# Mutating an antibody Fv against a bacterial DUF3791 protein

The target is a bacterial DUF3791 domain-containing protein: MKAHPVLLQRKYTRIISLFAQEKNISLGEALDKFMYSNTYLLMRKGIGDFHCLSDGYLVDELLIEYEQDKIISSHQ

The starting antibody Fv, numbered sequentially along each chain, is: VH: QVQLQESGPGLVKPSETLSLTCTVSGFSVTSEDLHWVRQAPGKGLEWLGVIYKDGSTKYNTPFTSRLTISVDTSKNQFSLKLSSVTAADTAVYYCARLRTSRYDHWGQGTLVTVSS VL: EIVLTQSPDFQSVTPKEKVTITCRASQSVGIFLHWYQQKPDQSPKLLIKHAFILLSGIPSRFSGSGSGTDFTLTINSLEAEDAATYYCQQFDNGVTTFGQGTKLEIK

Predicted complex (target, then binder):
Amino acid sequence: MKAHPVLLQRKYTRIISLFAQEKNISLGEALDKFMYSNTYLLMRKGIGDFHCLSDGYLVDELLIEYEQDKIISSHQ
Amino acid sequence: QVQLQESGPGLVKPSETLSLTCTVSGFSVTSEDLHWVRQAPGKGLEWLGVIYKDGSTKYNTPFTSRLTISVDTSKNQFSLKLSSVTAADTAVYYCARLRTSRYDHWGQGTLVTVSS
Amino acid sequence: EIVLTQSPDFQSVTPKEKVTITCRASQSVGIFLHWYQQKPDQSPKLLIKHAFILLSGIPSRFSGSGSGTDFTLTINSLEAEDAATYYCQQFDNGVTTFGQGTKLEIK
Repeated sequence: MKAHPVLLQRKYTRIISLFAQEKNISLGEALDKFMYSNTYLLMRKGIGDFHCLSDGYLVDELLIEYEQDKIISSHQ
Repeated sequence: QVQLQESGPGLVKPSETLSLTCTVSGFSVTSEDLHWVRQAPGKGLEWLGVIYKDGSTKYNTPFTSRLTISVDTSKNQFSLKLSSVTAADTAVYYCARLRTSRYDHWGQGTLVTVSS
Repeated sequence: EIVLTQSPDFQSVTPKEKVTITCRASQSVGIFLHWYQQKPDQSPKLLIKHAFILLSGIPSRFSGSGSGTDFTLTINSLEAEDAATYYCQQFDNGVTTFGQGTKLEIK
């Protein structure tokens, strides 16, 4: 099933917001981290229907990607 | 930082109960889903079961009558008890943390031998 | 229950050669298939998550591909330290299953 563009954009917004809340970082920082994440890449390309996973699963994947969030996050 | 460490007796007699403890550091046992996996000598990995962060459990079907997984929050540990053991239960036992769908950290494993 | 079947069970390999290991799932698992390396007397180590995403610190000679039911782990130009047993793993509806393992040895 192909994602509706508006529904997918709303999903990105929810994920970025939840990620910012859980990581205790600004929305701007959360957006930056999301845009460079493997999670976003998989969602954007629709690989393995990754864009259809629950918001919780996707937020957890982001949290895991950035658990050691220091130098590594600046240049994947 | 994140570490899991199995401990318990290395030798158990047939028909007795195998009892192991996993000591966890770097996170709370109540914050993650924690699993037991075993590996018989020269064999593959076999999933035993999970204790979820809410304290509920799920066991692999062959073990539902013999397996108990429990948690001790005061010691930051979780445990495995496997009753009525036989030689077929001889294995290396691992505790492991599942994150979303895969295991990111494992204990070093402990060999338990079931022998008369 | 989802069964994962690996091939081959065992392979003896010359250093610098390309190695291919397959994992076939009895039902579609999407990209929720992960690869582990286990060296003798050690616990398993996660190499690849979601079929093709290499974990940080894993050498680039490792790669993964596939989705659905057919998955491949590739080691491009084998090194001596890659001698190990490799497992695929899936998690669905609270249940984990592993492939039976593929043992690689150096000739």

All structures and binding effects here are computed predictions rather than measurements.

## Design 1

Here's the takeaway for heavy-chain E32N with light-chain I31V/F52L: predicted binding improves. Light-chain Val31 keeps isoleucine's contacts with target Gly48 and Phe50, while Leu52 only grazes target Ile47, where phenylalanine packed. Heavy-chain position 32 has no steady contact either way. The pose shifts, parting heavy-chain Asp104 from target Glu67 and perhaps easing repulsion. No single mutation can be credited, and all three enter the parent sequence.

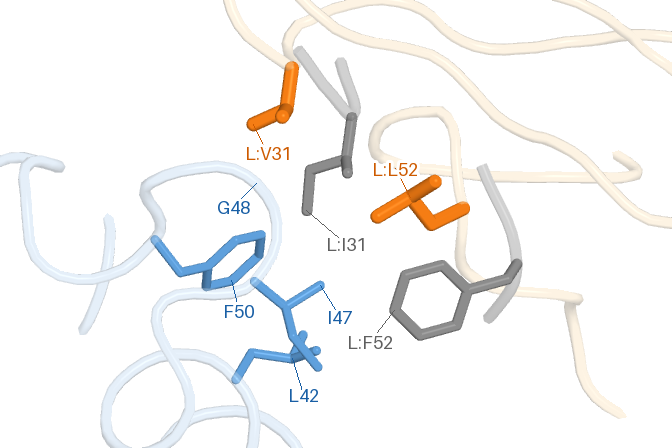
Light-chain I31V/F52L, with old side chains gray, new ones orange, and target Leu42, Ile47, Gly48 and Phe50 blue. Here and below, any dashes link polar atoms that lie close in one sampled model; the text goes by what most predictions agree on, which may be fewer bonds.

## Design 2

With heavy-chain Y52E/R102H and light-chain N93T, binding would probably be compromised. No reliable complex emerges. Of the replaced residues, only heavy-chain Arg102 steadily engages the target, so losing its salt bridge to target Glu61 is a plausible cause: histidine is shorter and mostly neutral.

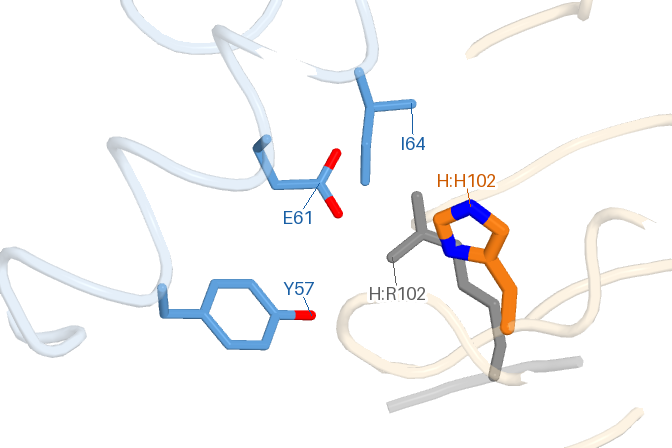
Heavy-chain R102H with target Tyr57, Glu61 and Ile64.

## Design 3

For heavy-chain L98M with light-chain F32L, modelled binding is far stronger than that of the parent sequence. Heavy-chain position 98 still makes no steady contact. Light-chain Leu32 keeps target Leu53 but gives up Tyr57. The pose shifts, bringing light-chain Val31 and Leu52 against target Ile47, and light-chain His50 against target Leu42, while some other contacts lapse. The loops may sit better on this hydrophobic patch, though either mutation could be responsible. Both carry forward.

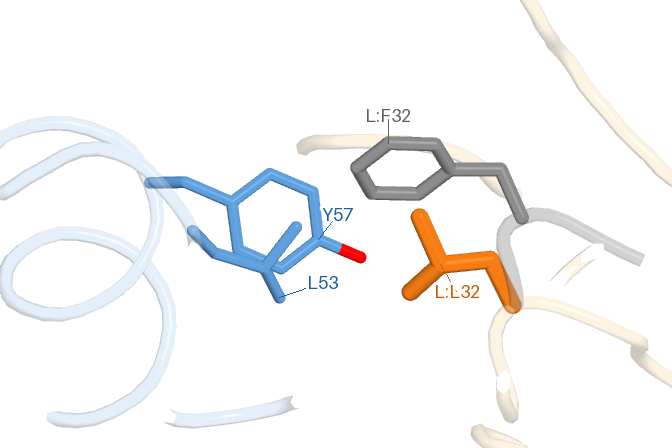
Light-chain F32L with target Leu53 and Tyr57.

## Design 4

The predicted outcome for heavy-chain R99I with light-chain H50A/I53V, against the parent sequence, is a large loss. The antibody cannot be placed confidently. Heavy-chain Arg99 ordinarily lies against target Ile64 and pairs with Glu67, while light-chain His50 hydrogen-bonds to target Tyr57 and light-chain Ile53 touches target Asn38. The replacements can form neither polar interaction, which may explain the decline.

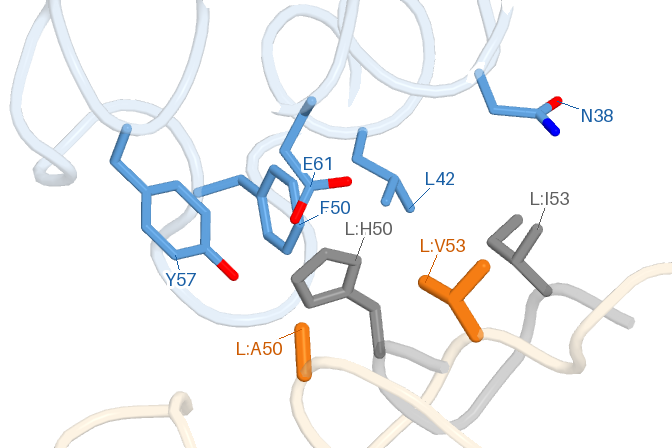
Light-chain H50A/I53V with target Asn38, Leu42, Phe50, Tyr57 and Glu61.

## Design 5

The takeaway for light-chain H50W is that computed binding deteriorates. Tryptophan retains histidine's packing against target Leu42, Phe50 and Glu61, and its hydrogen bond to Tyr57. However, light-chain Val31 trades target Ile47 and Phe50 for Gly48, and light-chain Ile53 leaves target Asn38. The larger ring seems to displace its neighbours.

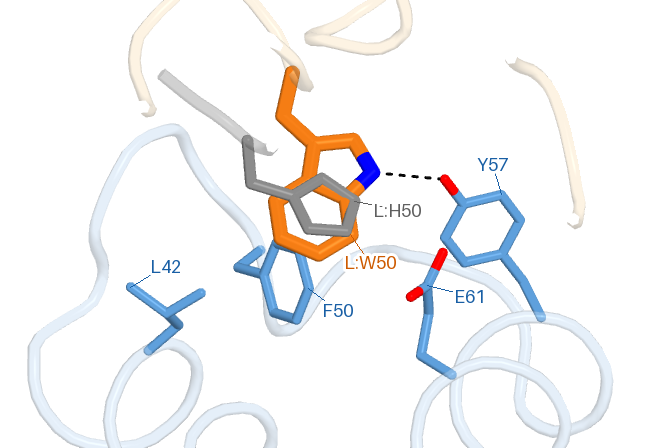
Light-chain H50W with target Leu42, Phe50, Tyr57 and Glu61.

## Design 6

If light-chain G30V is made, binding is expected to suffer. Glycine only brushes target Gly48, whereas valine rests against target Asp49 and Leu53, so the contacts do not explain the loss. Possibly the loop needs glycine's backbone freedom.

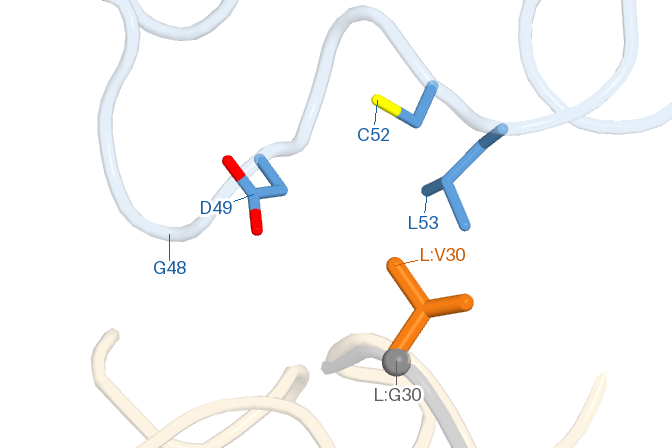
Light-chain G30V with target Gly48, Asp49 and Leu53, the old binder overlaid on the new pose.

## Design 7

The light-chain I53Q variant has predicted binding on par with the parent sequence. Glutamine contacts target Leu42 instead of Asn38, while light-chain His50 loses its own contact with that leucine. The exchange appears to even out, and Ile53 stays.

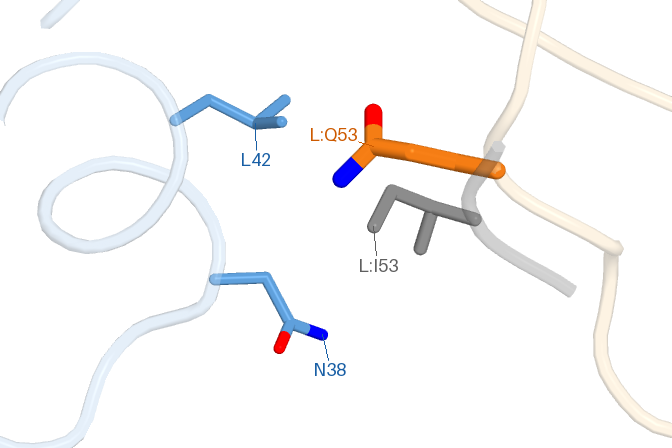
Light-chain I53Q with target Asn38 and Leu42.

## Design 8

For light-chain V31W/I53Y, the computed binding outcome is a large loss. No dependable pose is found. In the parent sequence, Val31 fits against target Ile47 and Phe50, and Ile53 against target Asn38. One or both aromatic replacements may be too bulky.

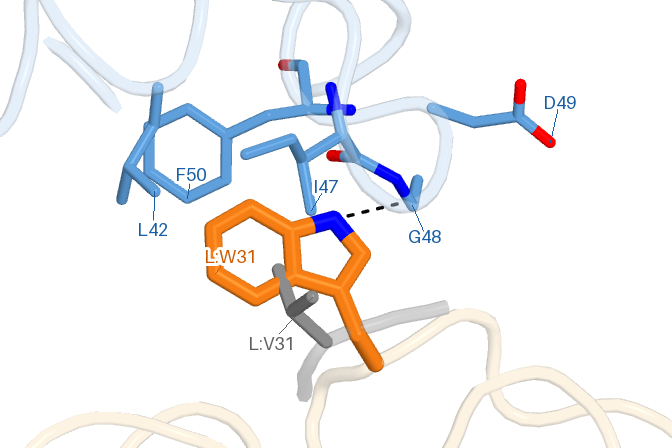
Light-chain V31W with target Ile47, Gly48 and Phe50.

## Design 9

Here's the takeaway for light-chain H50K: predicted binding deteriorates sharply. Lysine still lies against target Leu42, Phe50 and Glu61, and adds a salt bridge to Glu61. But the hydrogen bond to target Tyr57 disappears, as does heavy-chain Ser101's packing on that ring. New contacts from heavy-chain Thr100 apparently cannot compensate. This site seems to suit a compact hydrogen-bonding ring better than a flexible charge.

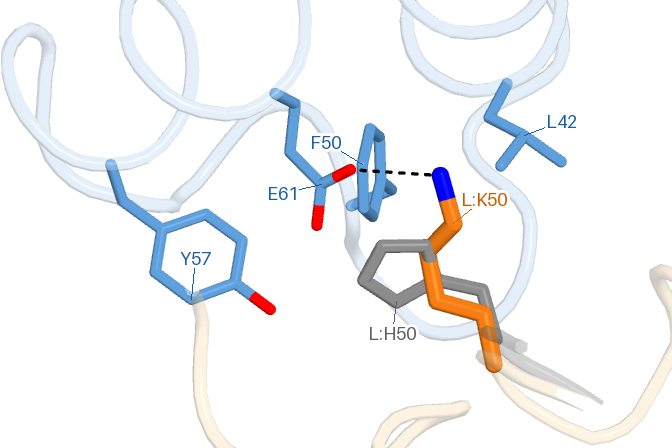
Light-chain H50K with target Leu42, Phe50, Tyr57 and Glu61.

## Design 10

With light-chain G30L/L32W/H50V, binding is expected to be severely compromised. The complex becomes too uncertain to assign contacts. Valine cannot reproduce His50's hydrogen bond to target Tyr57, tryptophan adds bulk where Leu32 meets target Leu53, and the flexible Gly30 is gone. Any of these could contribute.

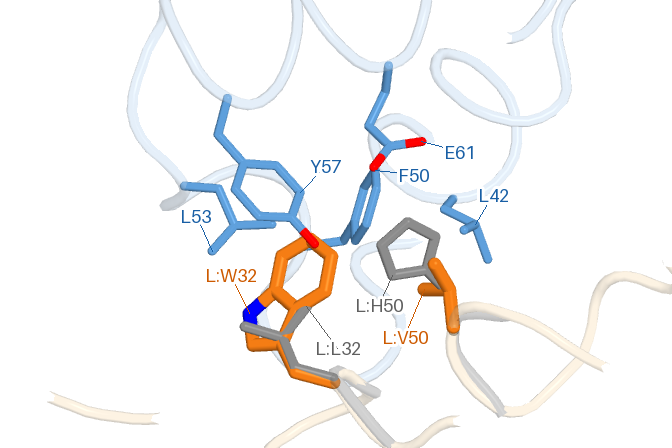
Light-chain L32W/H50V overlaid on the earlier design's pose, with target Phe50, Leu53 and Tyr57.

## Design 11

For heavy-chain T100Y with light-chain V31Y, modelled binding is far weaker than that of the parent sequence. No convincing arrangement emerges. Both tyrosines replace small residues: heavy-chain Thr100, which hydrogen-bonds to target Glu61, and light-chain Val31, beside target Ile47 and Phe50. Crowding at either site is plausible.

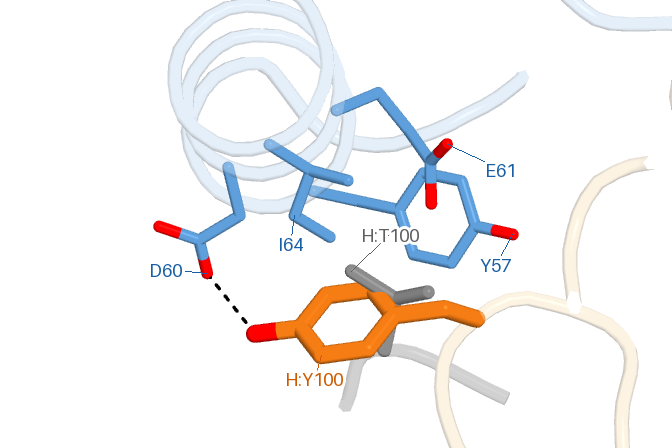
Heavy-chain T100Y with target Tyr57, Asp60 and Glu61.

## Design 12

The predicted binding outcome for light-chain V31A is a gain. Alanine keeps valine's contacts with target Ile47 and Phe50, and light-chain Leu52 and Ile53 now reach target Leu42. Trimming the side chain probably lets the neighbouring loop settle onto the hydrophobic surface. Ala31 joins the parent sequence.

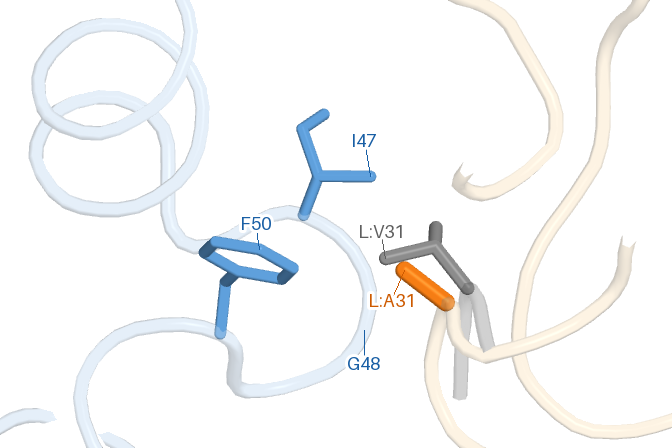
Light-chain V31A with target Ile47, Gly48 and Phe50.

## Design 13

The takeaway for heavy-chain R102Y with light-chain K49E/I53L is that computed binding deteriorates. Heavy-chain Tyr102 forfeits the salt bridge to target Glu61, and light-chain Glu49 puts a negative charge near that same carboxylate. Light-chain Leu53 preserves contact with target Asn38 and Leu42, although light-chain Ala31 and His50 lose some packing. Poorer charge matching is a likely cause.

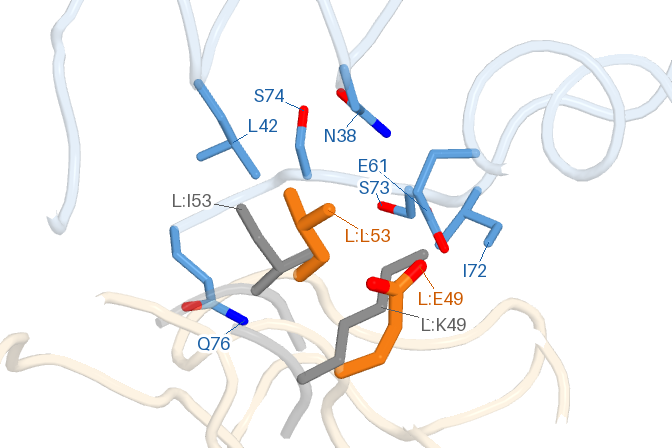
Light-chain K49E/I53L with target Asn38, Leu42 and Glu61.

## Design 14

If heavy-chain S101L is made, predicted binding is essentially untouched. Leucine still rests on target Tyr57 but lacks serine's hydrogen bond. Heavy-chain Thr100 now bonds to that tyrosine through its backbone, and light-chain Lys49 gains a salt bridge to target Glu61, perhaps compensating. The parent sequence keeps Ser101.

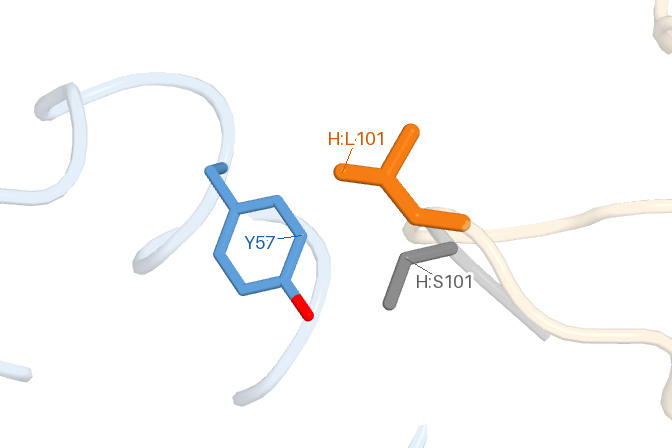
Heavy-chain S101L with target Tyr57.

## Design 15

The light-chain L52F/L55M variant has weaker modelled binding than the parent sequence. Phe52 touches target Leu42 and Ile47 just as leucine does, and position 55 still lacks steady contact. However, light-chain Ala31 loses target Phe50, and light-chain Ile53 loses target Leu42. The ring may hold these neighbours away, although its effect is not isolated.

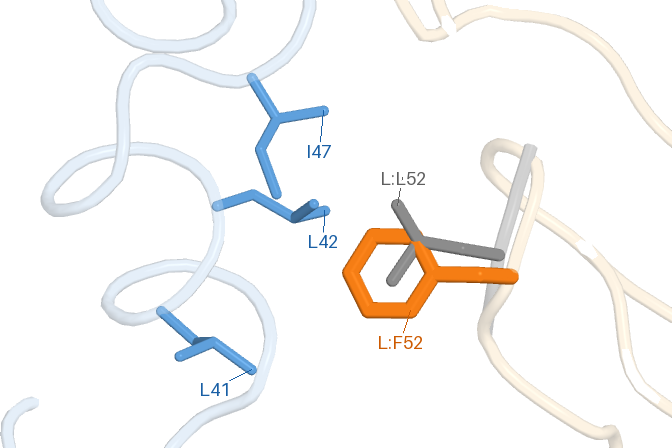
Light-chain L52F with target Leu41, Leu42 and Ile47.

## Design 16

For heavy-chain T100D with light-chain G30R/L32F, the predicted outcome is a large loss. Heavy-chain Asp100 gives up threonine's hydrogen bonds to target Tyr57 and Glu61 and sits near target Asp60 and Glu61, which probably repel it. Light-chain Arg30 only skims the surface, and Phe32 keeps leucine's contacts with target Leu53 and Tyr57, but either may share the blame.

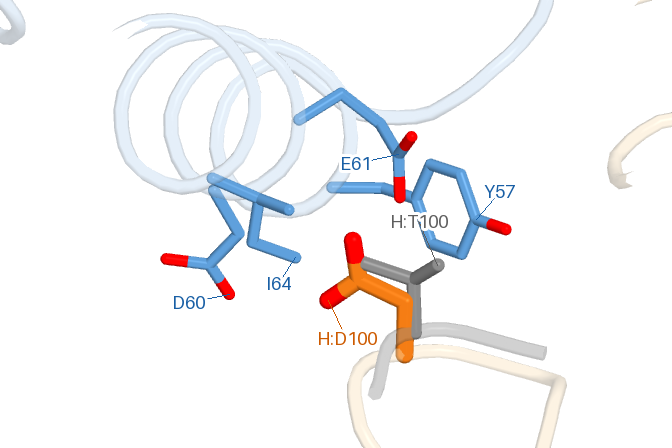
Heavy-chain T100D with target Tyr57, Asp60 and Glu61.

## Design 17

Here's the takeaway for heavy-chain T100R/R102N: computed binding deteriorates greatly. Arg100 forms a salt bridge with target Asp60 and a hydrogen bond to the backbone of target Gly56. Yet threonine's hydrogen bonds vanish, and Asn102 lacks arginine's salt bridge to target Glu61. Although light-chain Lys49 now pairs with that glutamate, the original network seems more valuable.

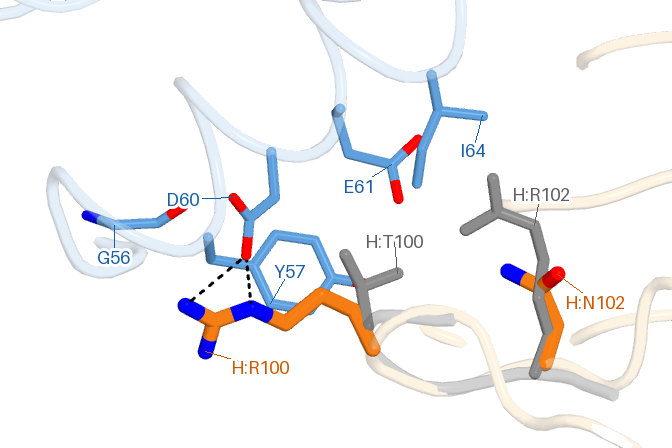
Heavy-chain T100R/R102N with target Gly56, Tyr57, Asp60 and Glu61.

## What this target wants from a binder

Design 12 is the best overall, with predicted binding far better than at the start. It carries heavy-chain E32N/L98M and light-chain I31A/F32L/F52L: VH: QVQLQESGPGLVKPSETLSLTCTVSGFSVTSNDLHWVRQAPGKGLEWLGVIYKDGSTKYNTPFTSRLTISVDTSKNQFSLKLSSVTAADTAVYYCARMRTSRYDHWGQGTLVTVSS VL: EIVLTQSPDFQSVTPKEKVTITCRASQSVGALLHWYQQKPDQSPKLLIKHALILLSGIPSRFSGSGSGTDFTLTINSLEAEDAATYYCQQFDNGVTTFGQGTKLEIK

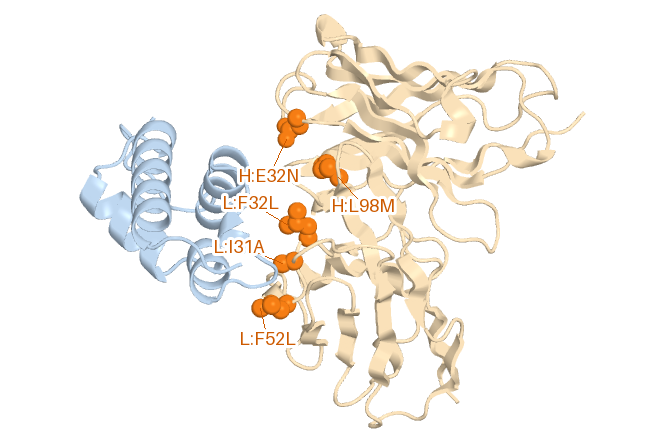
The final complex, with the target pale blue, the binder pale orange, and side chains that differ from the start as orange spheres.

The predictions favor a polar network around target Tyr57 and its acidic neighbours. On the heavy chain, that means a small, neutral hydrogen-bonding residue such as Thr100, with Arg99 and Arg102 pairing with target Glu67 and Glu61, respectively. Heavy-chain position 101 accepts serine or leucine. Light-chain His50 links this network to the hydrophobic patch, and every design replacing it fares worse.

Against target Leu42, Ile47, Phe50 and Leu53, the predictions favor modest aliphatic side chains: light-chain Ala31 and, less certainly, Leu32 and Leu52. Light-chain position 53 accepts isoleucine or glutamine, and position 30 does best as glycine. The predictions discourage bulky aromatics on this patch, negative charges near target Asp60 and Glu61, and new salt bridges bought at the cost of existing hydrogen bonds.